User: How can a nanobody grip a protein surface where oily side chains sit among charged and polar ones? The target is a bacterial phage tail assembly protein.

Target sequence: MKKNITLTINGDDIRFEVDNDDYNKFVNEMQPTSKVAPAQNFLMRTVVADDKDALKKLLELPGAGIDIVGNLVQEYTPALSITVGKSSVPPSE

Starting nanobody: QVQLQESGGGLVQAGGSLRLSCAVSGIIASDYTMYWYRQAPGKQRELVAIIFRPGATTYADSAKGRFTISRDNTKNTVYLQMDNLKPEDTAVYYCNAFRGDDDYWGQGTQVTVSS

Predicted starting complex, target first:
């Protein structure tokens, strides 16, 4: 079942539809020497069509893909927010 | 300058547990996406676990339910708790820090699981 998630990135709302298969593909594509492409593939597979162009512009920034994935994962599993040594910190970015 | 130093490996019987540590210096671990990879003899290095900058985690299928990645920001250290170890978990385990332009690797720590 897909989960609908909206991230606000640099003032733009980018909407995603994510399921467990999307995360499994991301993990299976991750290589020691190829981290950027699996992250970008995951994001482009899951972004809603109307928001693709906005996402593509954000992905021009170095390393943006993995950071966006990290925030998407955070929202996808909110019941498992785990912090080390601190109280919960609200998600942002 | 940047150093990722793994420790906590060793010999353990099947069903046992180990906790690996990755002591990080020269960078702040919470500014990076942190990974554990492993490489078994004759195999390619494969992903085990990820902890993203906001703290969310993802695991390879081989690790789900048995391994836990965590980060202690006060010690600038990333951990891999490995429970219910199996002989197929025998490998050199590597810590990796990645952020856009930066891709830092540790030297690895050997984990050997005997039957």
């Amino acid at each position: 079942m897909k989960k609908n998630i909206t991230l606000t990135i640099n003032g733009d709302d980018i909407r995603f539809e994510v399921d467990n298969d999307d995360y499994n593909k991301f993990v299976n594509e991750m290589q020691p020497t190829s981290k950027v492409a699996p992250a970008q593939n995951f994001l482009m597979r899951t972004v809603v069509a109307d928001d693709k162009d906005a996402l593509k512009k954000l992905l021009e920034l170095p390393g943006a893909g993995i950071d966006i994935v990290g925030n998407l994962v955070q929202e996808y599993t909110p019941a498992l927010s785990i912090t080390v040594g601190k109280s919960s910190v609200p998600p942002s970015e | 300058q940047v150093q990722l130093q793994e420790s906590g490996g060793g010999l353990v019987q099947a069903g046992g547990s180990l906790r690996l540590s990755c002591a990080v210096s020269g960078i702040i671990a919470s500014d990076y996406t942190m990974y554990w990879y492993r490489q078994a003899p004759g195999k390619q290095r494969e992903l085990v676990a990820i902890i993203f900058r906001p703290g969310a985690t993802t695991y390879a299928d081989s690790a789900k339910g048995r391994f836990t990645i965590s980060r202690d920001n006060t010690k600038n250290t990333v951990y891999l708790q490995m429970d219910n170890l199996k002989p197929e978990d025998t490998a050199v385990y590597y810590c990796n820090a990645f952020r856009g332009d930066d891709d830092y690797w540790g030297q690895g720590t050997q984990v050997t699981v005997s039957s």

Reply: It has to cover the nonpolar patches without stranding polar groups away from water or a partner. This site spans helices and loops, with hydrophobic residues such as the target's Phe26, Met30 and Ile66 alongside its Lys35, Asp67, Asn71 and Gln74. Every structure and outcome here is computed, and no binding has been measured. All mutations are in the nanobody, numbered sequentially rather than by an antibody scheme, and each step is compared with the running best.

User: What does Phe52 to Ile do in CDR2?

Reply: It is predicted to be strongly deleterious. Phe52 lies against the target's Phe26, Ile66, Val69, Gly70 and Val73, and with Ile the nanobody cannot be reliably placed. A smaller, branched side chain probably cannot fill this hydrophobic patch as the ring does.

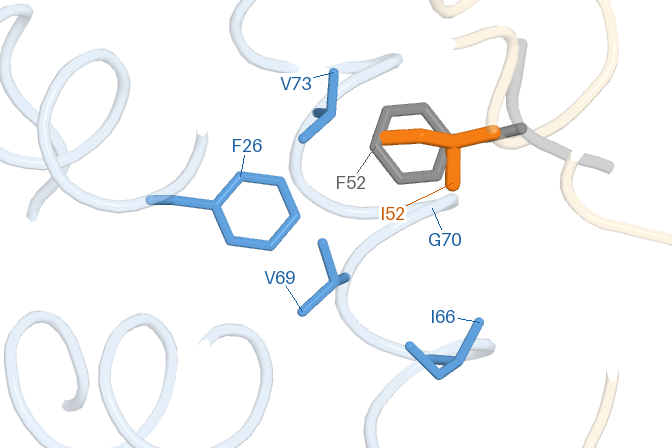
Phe52 to Ile beside the target's Phe26, Ile66 and Val73, with the old side chain gray, the new one orange and target residues blue. Each close-up shows one of several predicted models, with close polar atoms joined by dashes; the text goes by what most predictions agree on, which may be fewer bonds.

User: And Pro54 to Arg, in the same loop?

Reply: That is predicted to be neutral. Pro rests on the target's Gly70 and Asn71, while Arg hydrogen bonds to Asn71. Neighboring Phe52 and Arg53 lose close contact with the target's Ile66 and Asp67, respectively, which may offset the new bond.

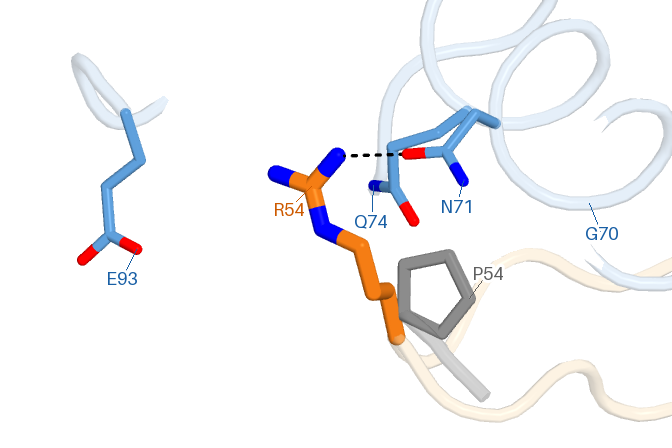
Pro54 to Arg, with the target's Gly70, Asn71 and Gln74.

User: What about Arg53 to Tyr?

Reply: It ranks lower. This CDR2 arginine forms a salt bridge with the target's Asp67, and the Tyr variant has no dependable binding geometry. Losing the positive partner for that carboxylate is a plausible cause.

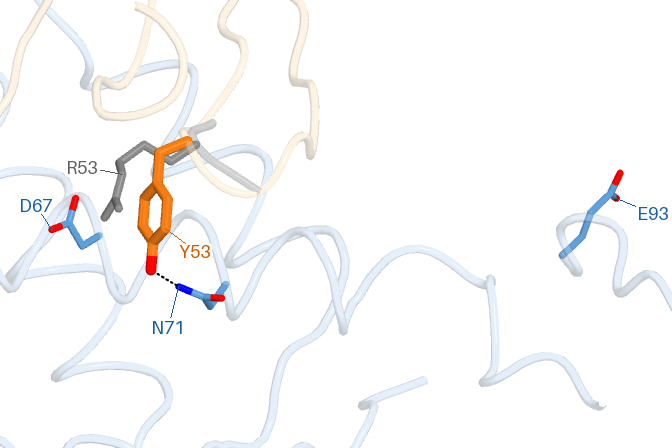
Arg53 to Tyr, with the target's Asp67 and Asn71.

User: How does Tyr35 to Arg fare in CDR1?

Reply: It is expected to reduce affinity sharply. Tyr35 sits against the target's Met30 and Lys35, whereas the model finds no convincing placement with Arg. A positive charge would likely be unwelcome beside a methionine and a lysine.

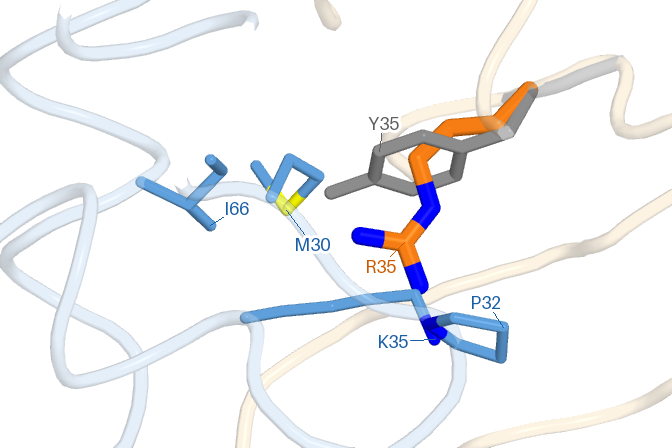
Tyr35 to Arg, laid onto the earlier design's pose, with the target's Met30 and Lys35.

User: What if Pro54 goes to Gly?

Reply: The ranking hardly moves. The proline's contacts with the target's Gly70 and Asn71 give way to a faint touch on Gln74, suggesting that its ring contributes little. The starting design is still the running best.

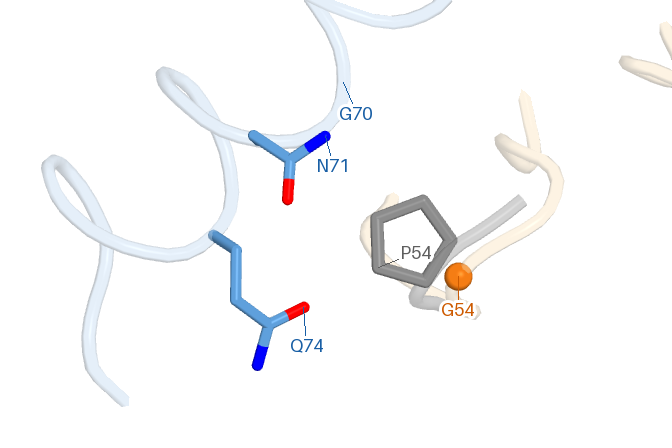
Pro54 to Gly, with the target's Gly70, Asn71 and Gln74.

User: And Pro54 to Asn?

Reply: This is predicted to be beneficial, and it becomes the running best. Where Pro merely leans on the target's helix, Asn hydrogen bonds to the Gly70 backbone and to Gln74. A short amide, able both to donate and to accept, seems well matched to this polar spot.

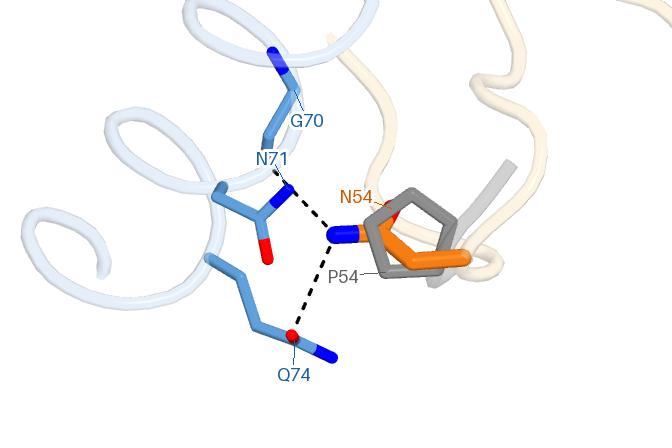
Pro54 to Asn, with the target's Gly70, Asn71 and Gln74.

User: What happens with Asn54 to Phe?

Reply: It is expected to hurt, so Asn stays. The hydrogen bonds to the target's Gly70 and Gln74 disappear, and the ring only grazes Asn71, apparently gaining too little to replace them.

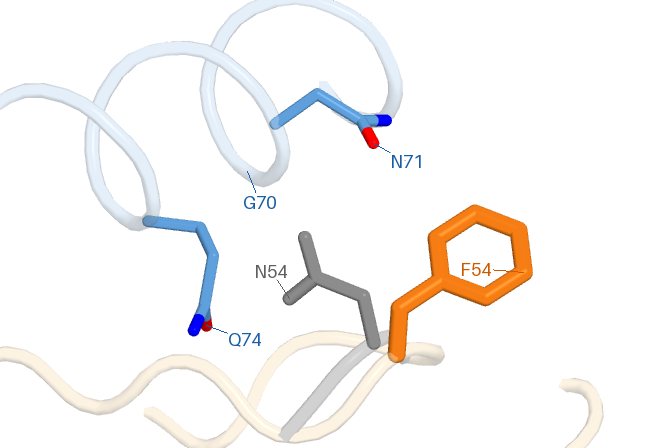
Asn54 to Phe, with the target's Gly70, Asn71 and Gln74.

User: In CDR3, what does Asp103 to Thr do?

Reply: It ranks lower. Asp103 forms a salt bridge with the target's Lys35, while uncharged Thr makes no lasting contact. The nanobody's Ile50 gains contact with the target's Met30, but that seems insufficient to make up for the charge pair.

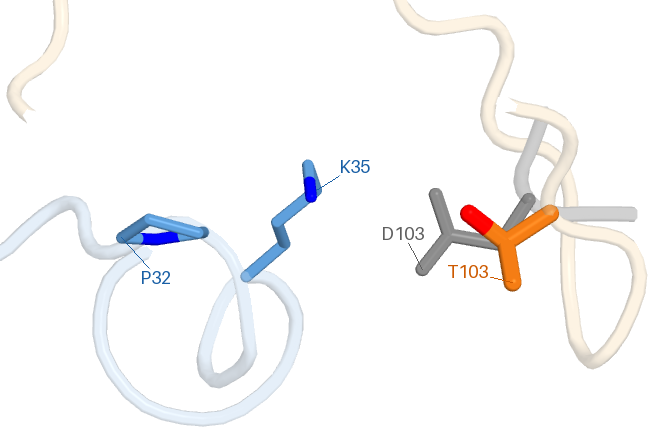
Asp103 to Thr, with the target's Pro32 and Lys35.

User: What about Phe52 to Leu together with Thr57 to Pro?

Reply: The pair is predicted to be highly deleterious, and the complex cannot be modelled with confidence. Leu removes the ring from the hydrophobic patch, while Pro replaces a CDR2 residue that only brushes the target's Val73 and could distort the backbone. The result echoes Ile at position 52, but either mutation could be responsible.

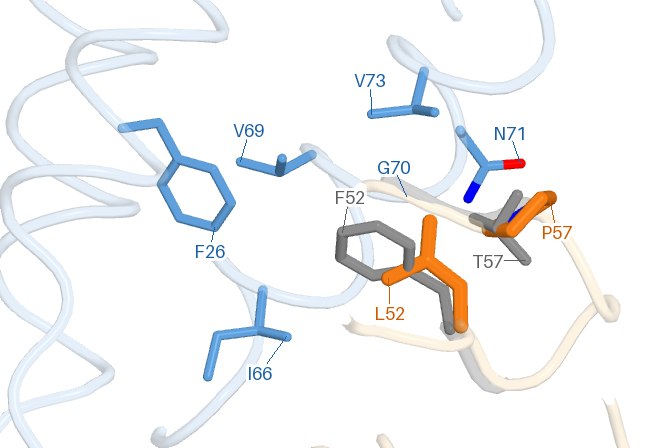
Phe52 to Leu and Thr57 to Pro, laid onto the earlier design's pose, with the target's Phe26, Ile66 and Val73.

User: How does Phe98 to Tyr compare, in CDR3?

Reply: It is predicted to be neutral, and Phe is kept. Phe98 meets the target's Lys35, Val36 and Ile66, and Tyr retains all but Val36. The ring appears to do the work, with no net gain from the hydroxyl.

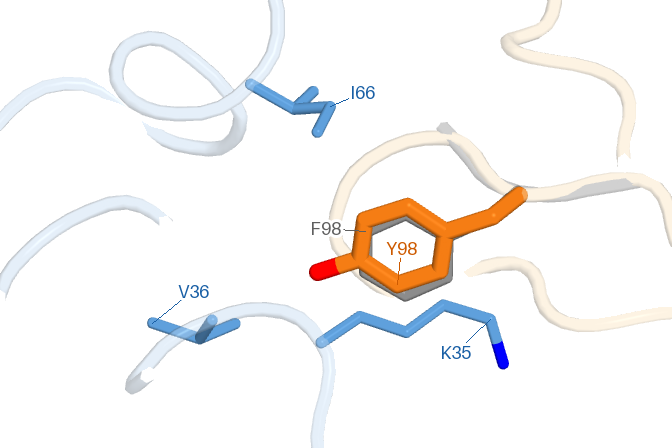
Phe98 to Tyr, with the target's Lys35, Val36 and Ile66.

User: And Gly100 to Leu, further along that loop?

Reply: It is expected to enhance affinity and joins Asn54 in the running best. Gly only skims the target's Pro62 and Gly63, whereas Leu settles against Pro62. Covering that nonpolar ring probably extends the hydrophobic interface.

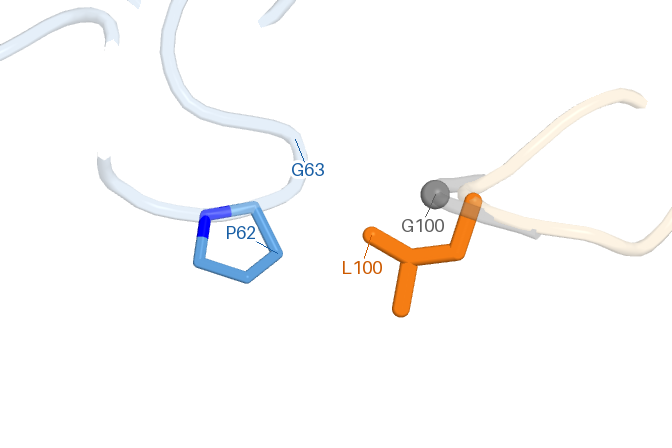
Gly100 to Leu, with the target's Pro62 and Gly63.

User: What does Ile50 to Val do in CDR2?

Reply: It ranks about level and is not kept. Ile contacts the target's Phe26, while the shorter Val contacts Met30, which the nanobody's Tyr35 lets go. This looks like an even exchange of hydrophobic contacts.

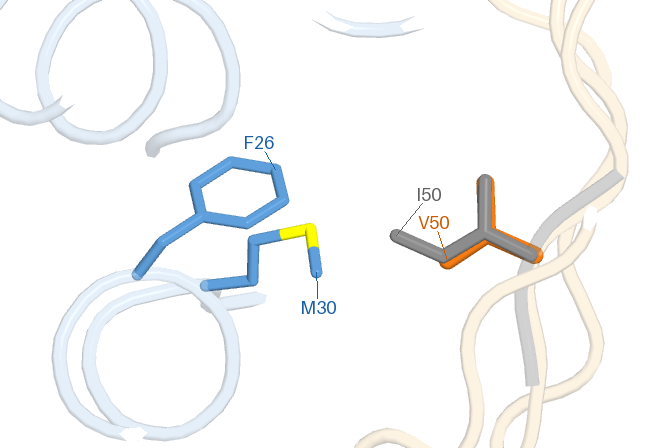
Ile50 to Val, with the target's Phe26 and Met30.

User: What about Tyr59 to Phe?

Reply: No real change is predicted. Either ring at this CDR2 position makes only glancing contact with the target's Tyr23 and Val27, so the hydroxyl seems dispensable.

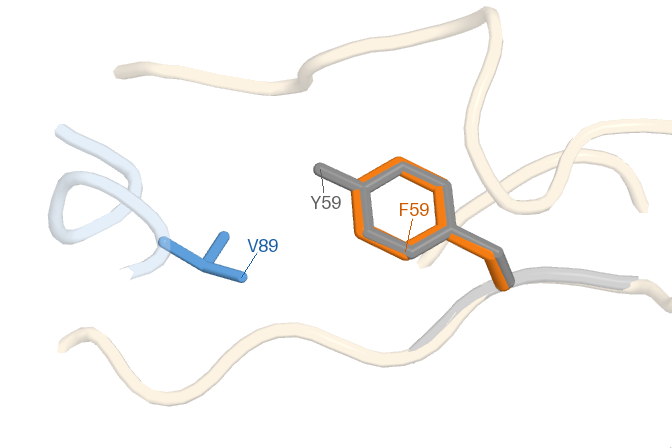
Tyr59 to Phe, with the target's Val89.

User: And Gly55 to Ala combined with Tyr59 to Phe?

Reply: Together they are predicted to be neutral, and neither is adopted here. Position 55 in CDR2 has no persistent target contact as Gly or Ala, and Phe59 remains at the fringe of the target's Tyr23 and Val27.

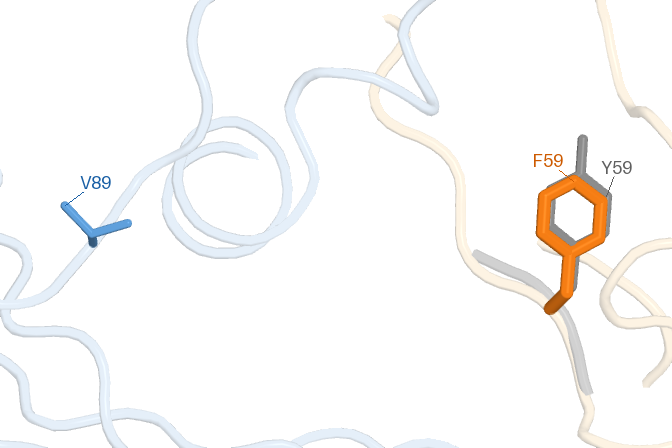
Tyr59 to Phe, with the target's Val89.

User: What about Gly55 to Ala with Thr58 to Val?

Reply: This pair is expected to help, and both enter the running best. Ala55 still makes no stable contact. Thr58, also in CDR2, touches the target's Tyr23, while Val reaches Phe26 and Val73 as well. Swapping a hydroxyl for a methyl suits such oily surroundings, so Val is the likelier contributor, though it is not tested alone.

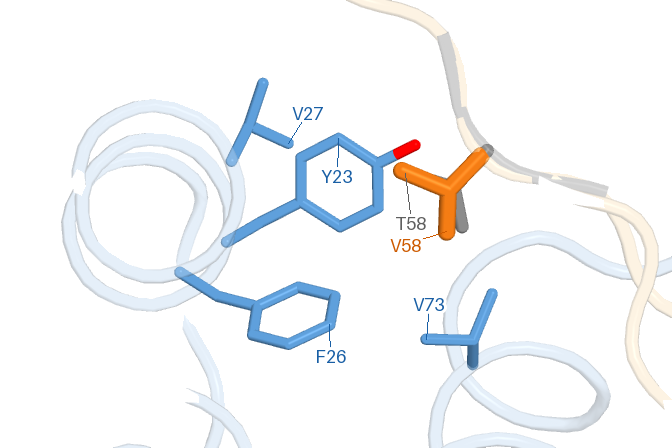
Thr58 to Val, with the target's Tyr23, Phe26 and Val73.

User: How does Thr33 to Leu fare in CDR1?

Reply: It ranks far lower. Both residues contact the target's Ile66. The nanobody's Ile50 gains the target's Met30, while Asn54 loses a hydrogen bond it makes to the target's Asn71 in the running best. The larger Leu may nudge the nanobody out of position, but the contacts do not fully explain so large a drop.

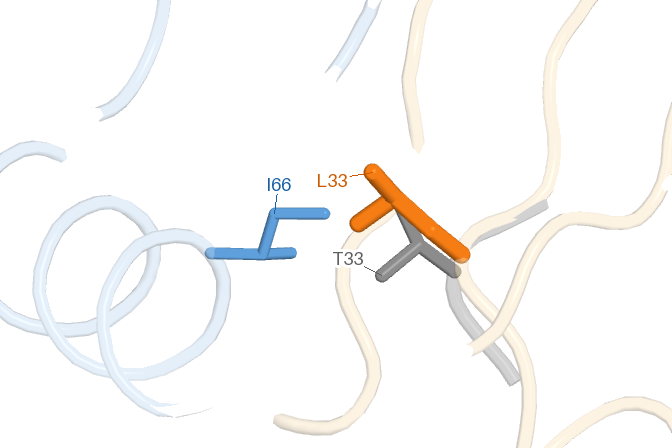
Thr33 to Leu, with the target's Ile66.

User: And Tyr35 to Trp?

Reply: It is predicted to be deleterious. Trp keeps the contacts with the target's Met30 and Lys35, but the nanobody's Asn54 loses its bond to the target's Gln74. The bulkier ring may shift the fit across the interface.

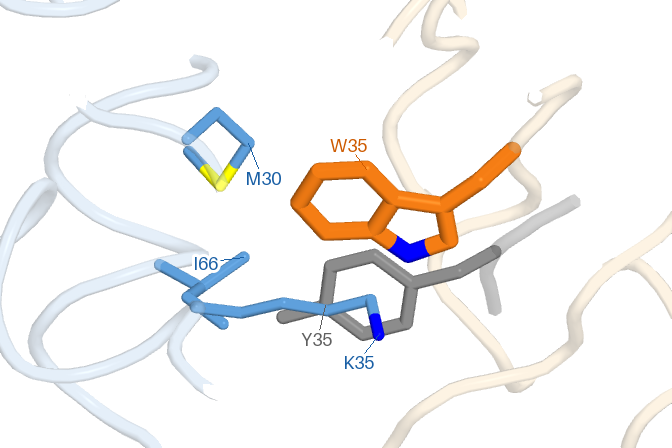
Tyr35 to Trp, with the target's Met30, Lys35 and Ile66.

User: What does Phe98 to Leu do?

Reply: It is expected to reduce affinity greatly. Leu keeps the target's Lys35 and Ile66 but loses Val36, and the bond from Asn54 to the target's Gln74 also goes. Tyr loses Val36 without penalty, so the missing aromatic ring is the more plausible cause.

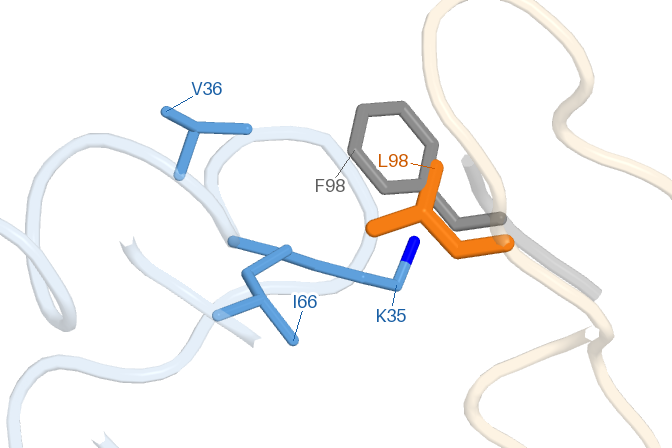
Phe98 to Leu, with the target's Lys35, Val36 and Ile66.

User: Which design comes out best overall?

Reply: The one carrying Pro54 to Asn, Gly55 to Ala, Thr58 to Val and Gly100 to Leu. It ranks far above the start, and its interface is predicted with confidence.

Final sequence: QVQLQESGGGLVQAGGSLRLSCAVSGIIASDYTMYWYRQAPGKQRELVAIIFRNAATVYADSAKGRFTISRDNTKNTVYLQMDNLKPEDTAVYYCNAFRLDDDYWGQGTQVTVSS

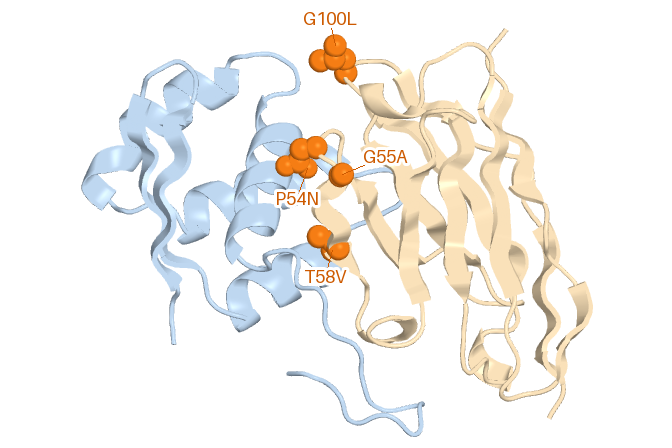
The whole final complex, with the target pale blue, the nanobody pale orange and side chains that differ from the start as orange spheres.

User: So what does this target want from a binder?

Reply: The predictions favor an aromatic core: Phe52 on the patch around the target's Phe26, Ile66 and Val69, Phe or Tyr at 98 beside its Lys35 and Ile66, and Tyr35 against its Met30 and Lys35. Around that core they favor complementary charges, with Arg53 facing the target's Asp67 and Asp103 facing its Lys35, and a short amide at 54 to bond with its Gly70, Asn71 and Gln74.

Nonpolar side chains are favored at 100, against the target's Pro62, and probably at 58, near its Tyr23, Phe26 and Val73. The nanobody's framework residues Tyr37, Arg45, Leu47 and Trp105 cover the target's loop from Met30 to Pro32, and its Asn96 hydrogen bonds to the target's Lys35, though none of these is varied. Positions 50, 55 and 59 appear to tolerate conservative changes.

The predictions argue against replacing the rings at 52 or 98 with aliphatic side chains, removing either salt bridge, putting Phe at 54 or Arg at 35, and enlarging Thr33 to Leu or Tyr35 to Trp.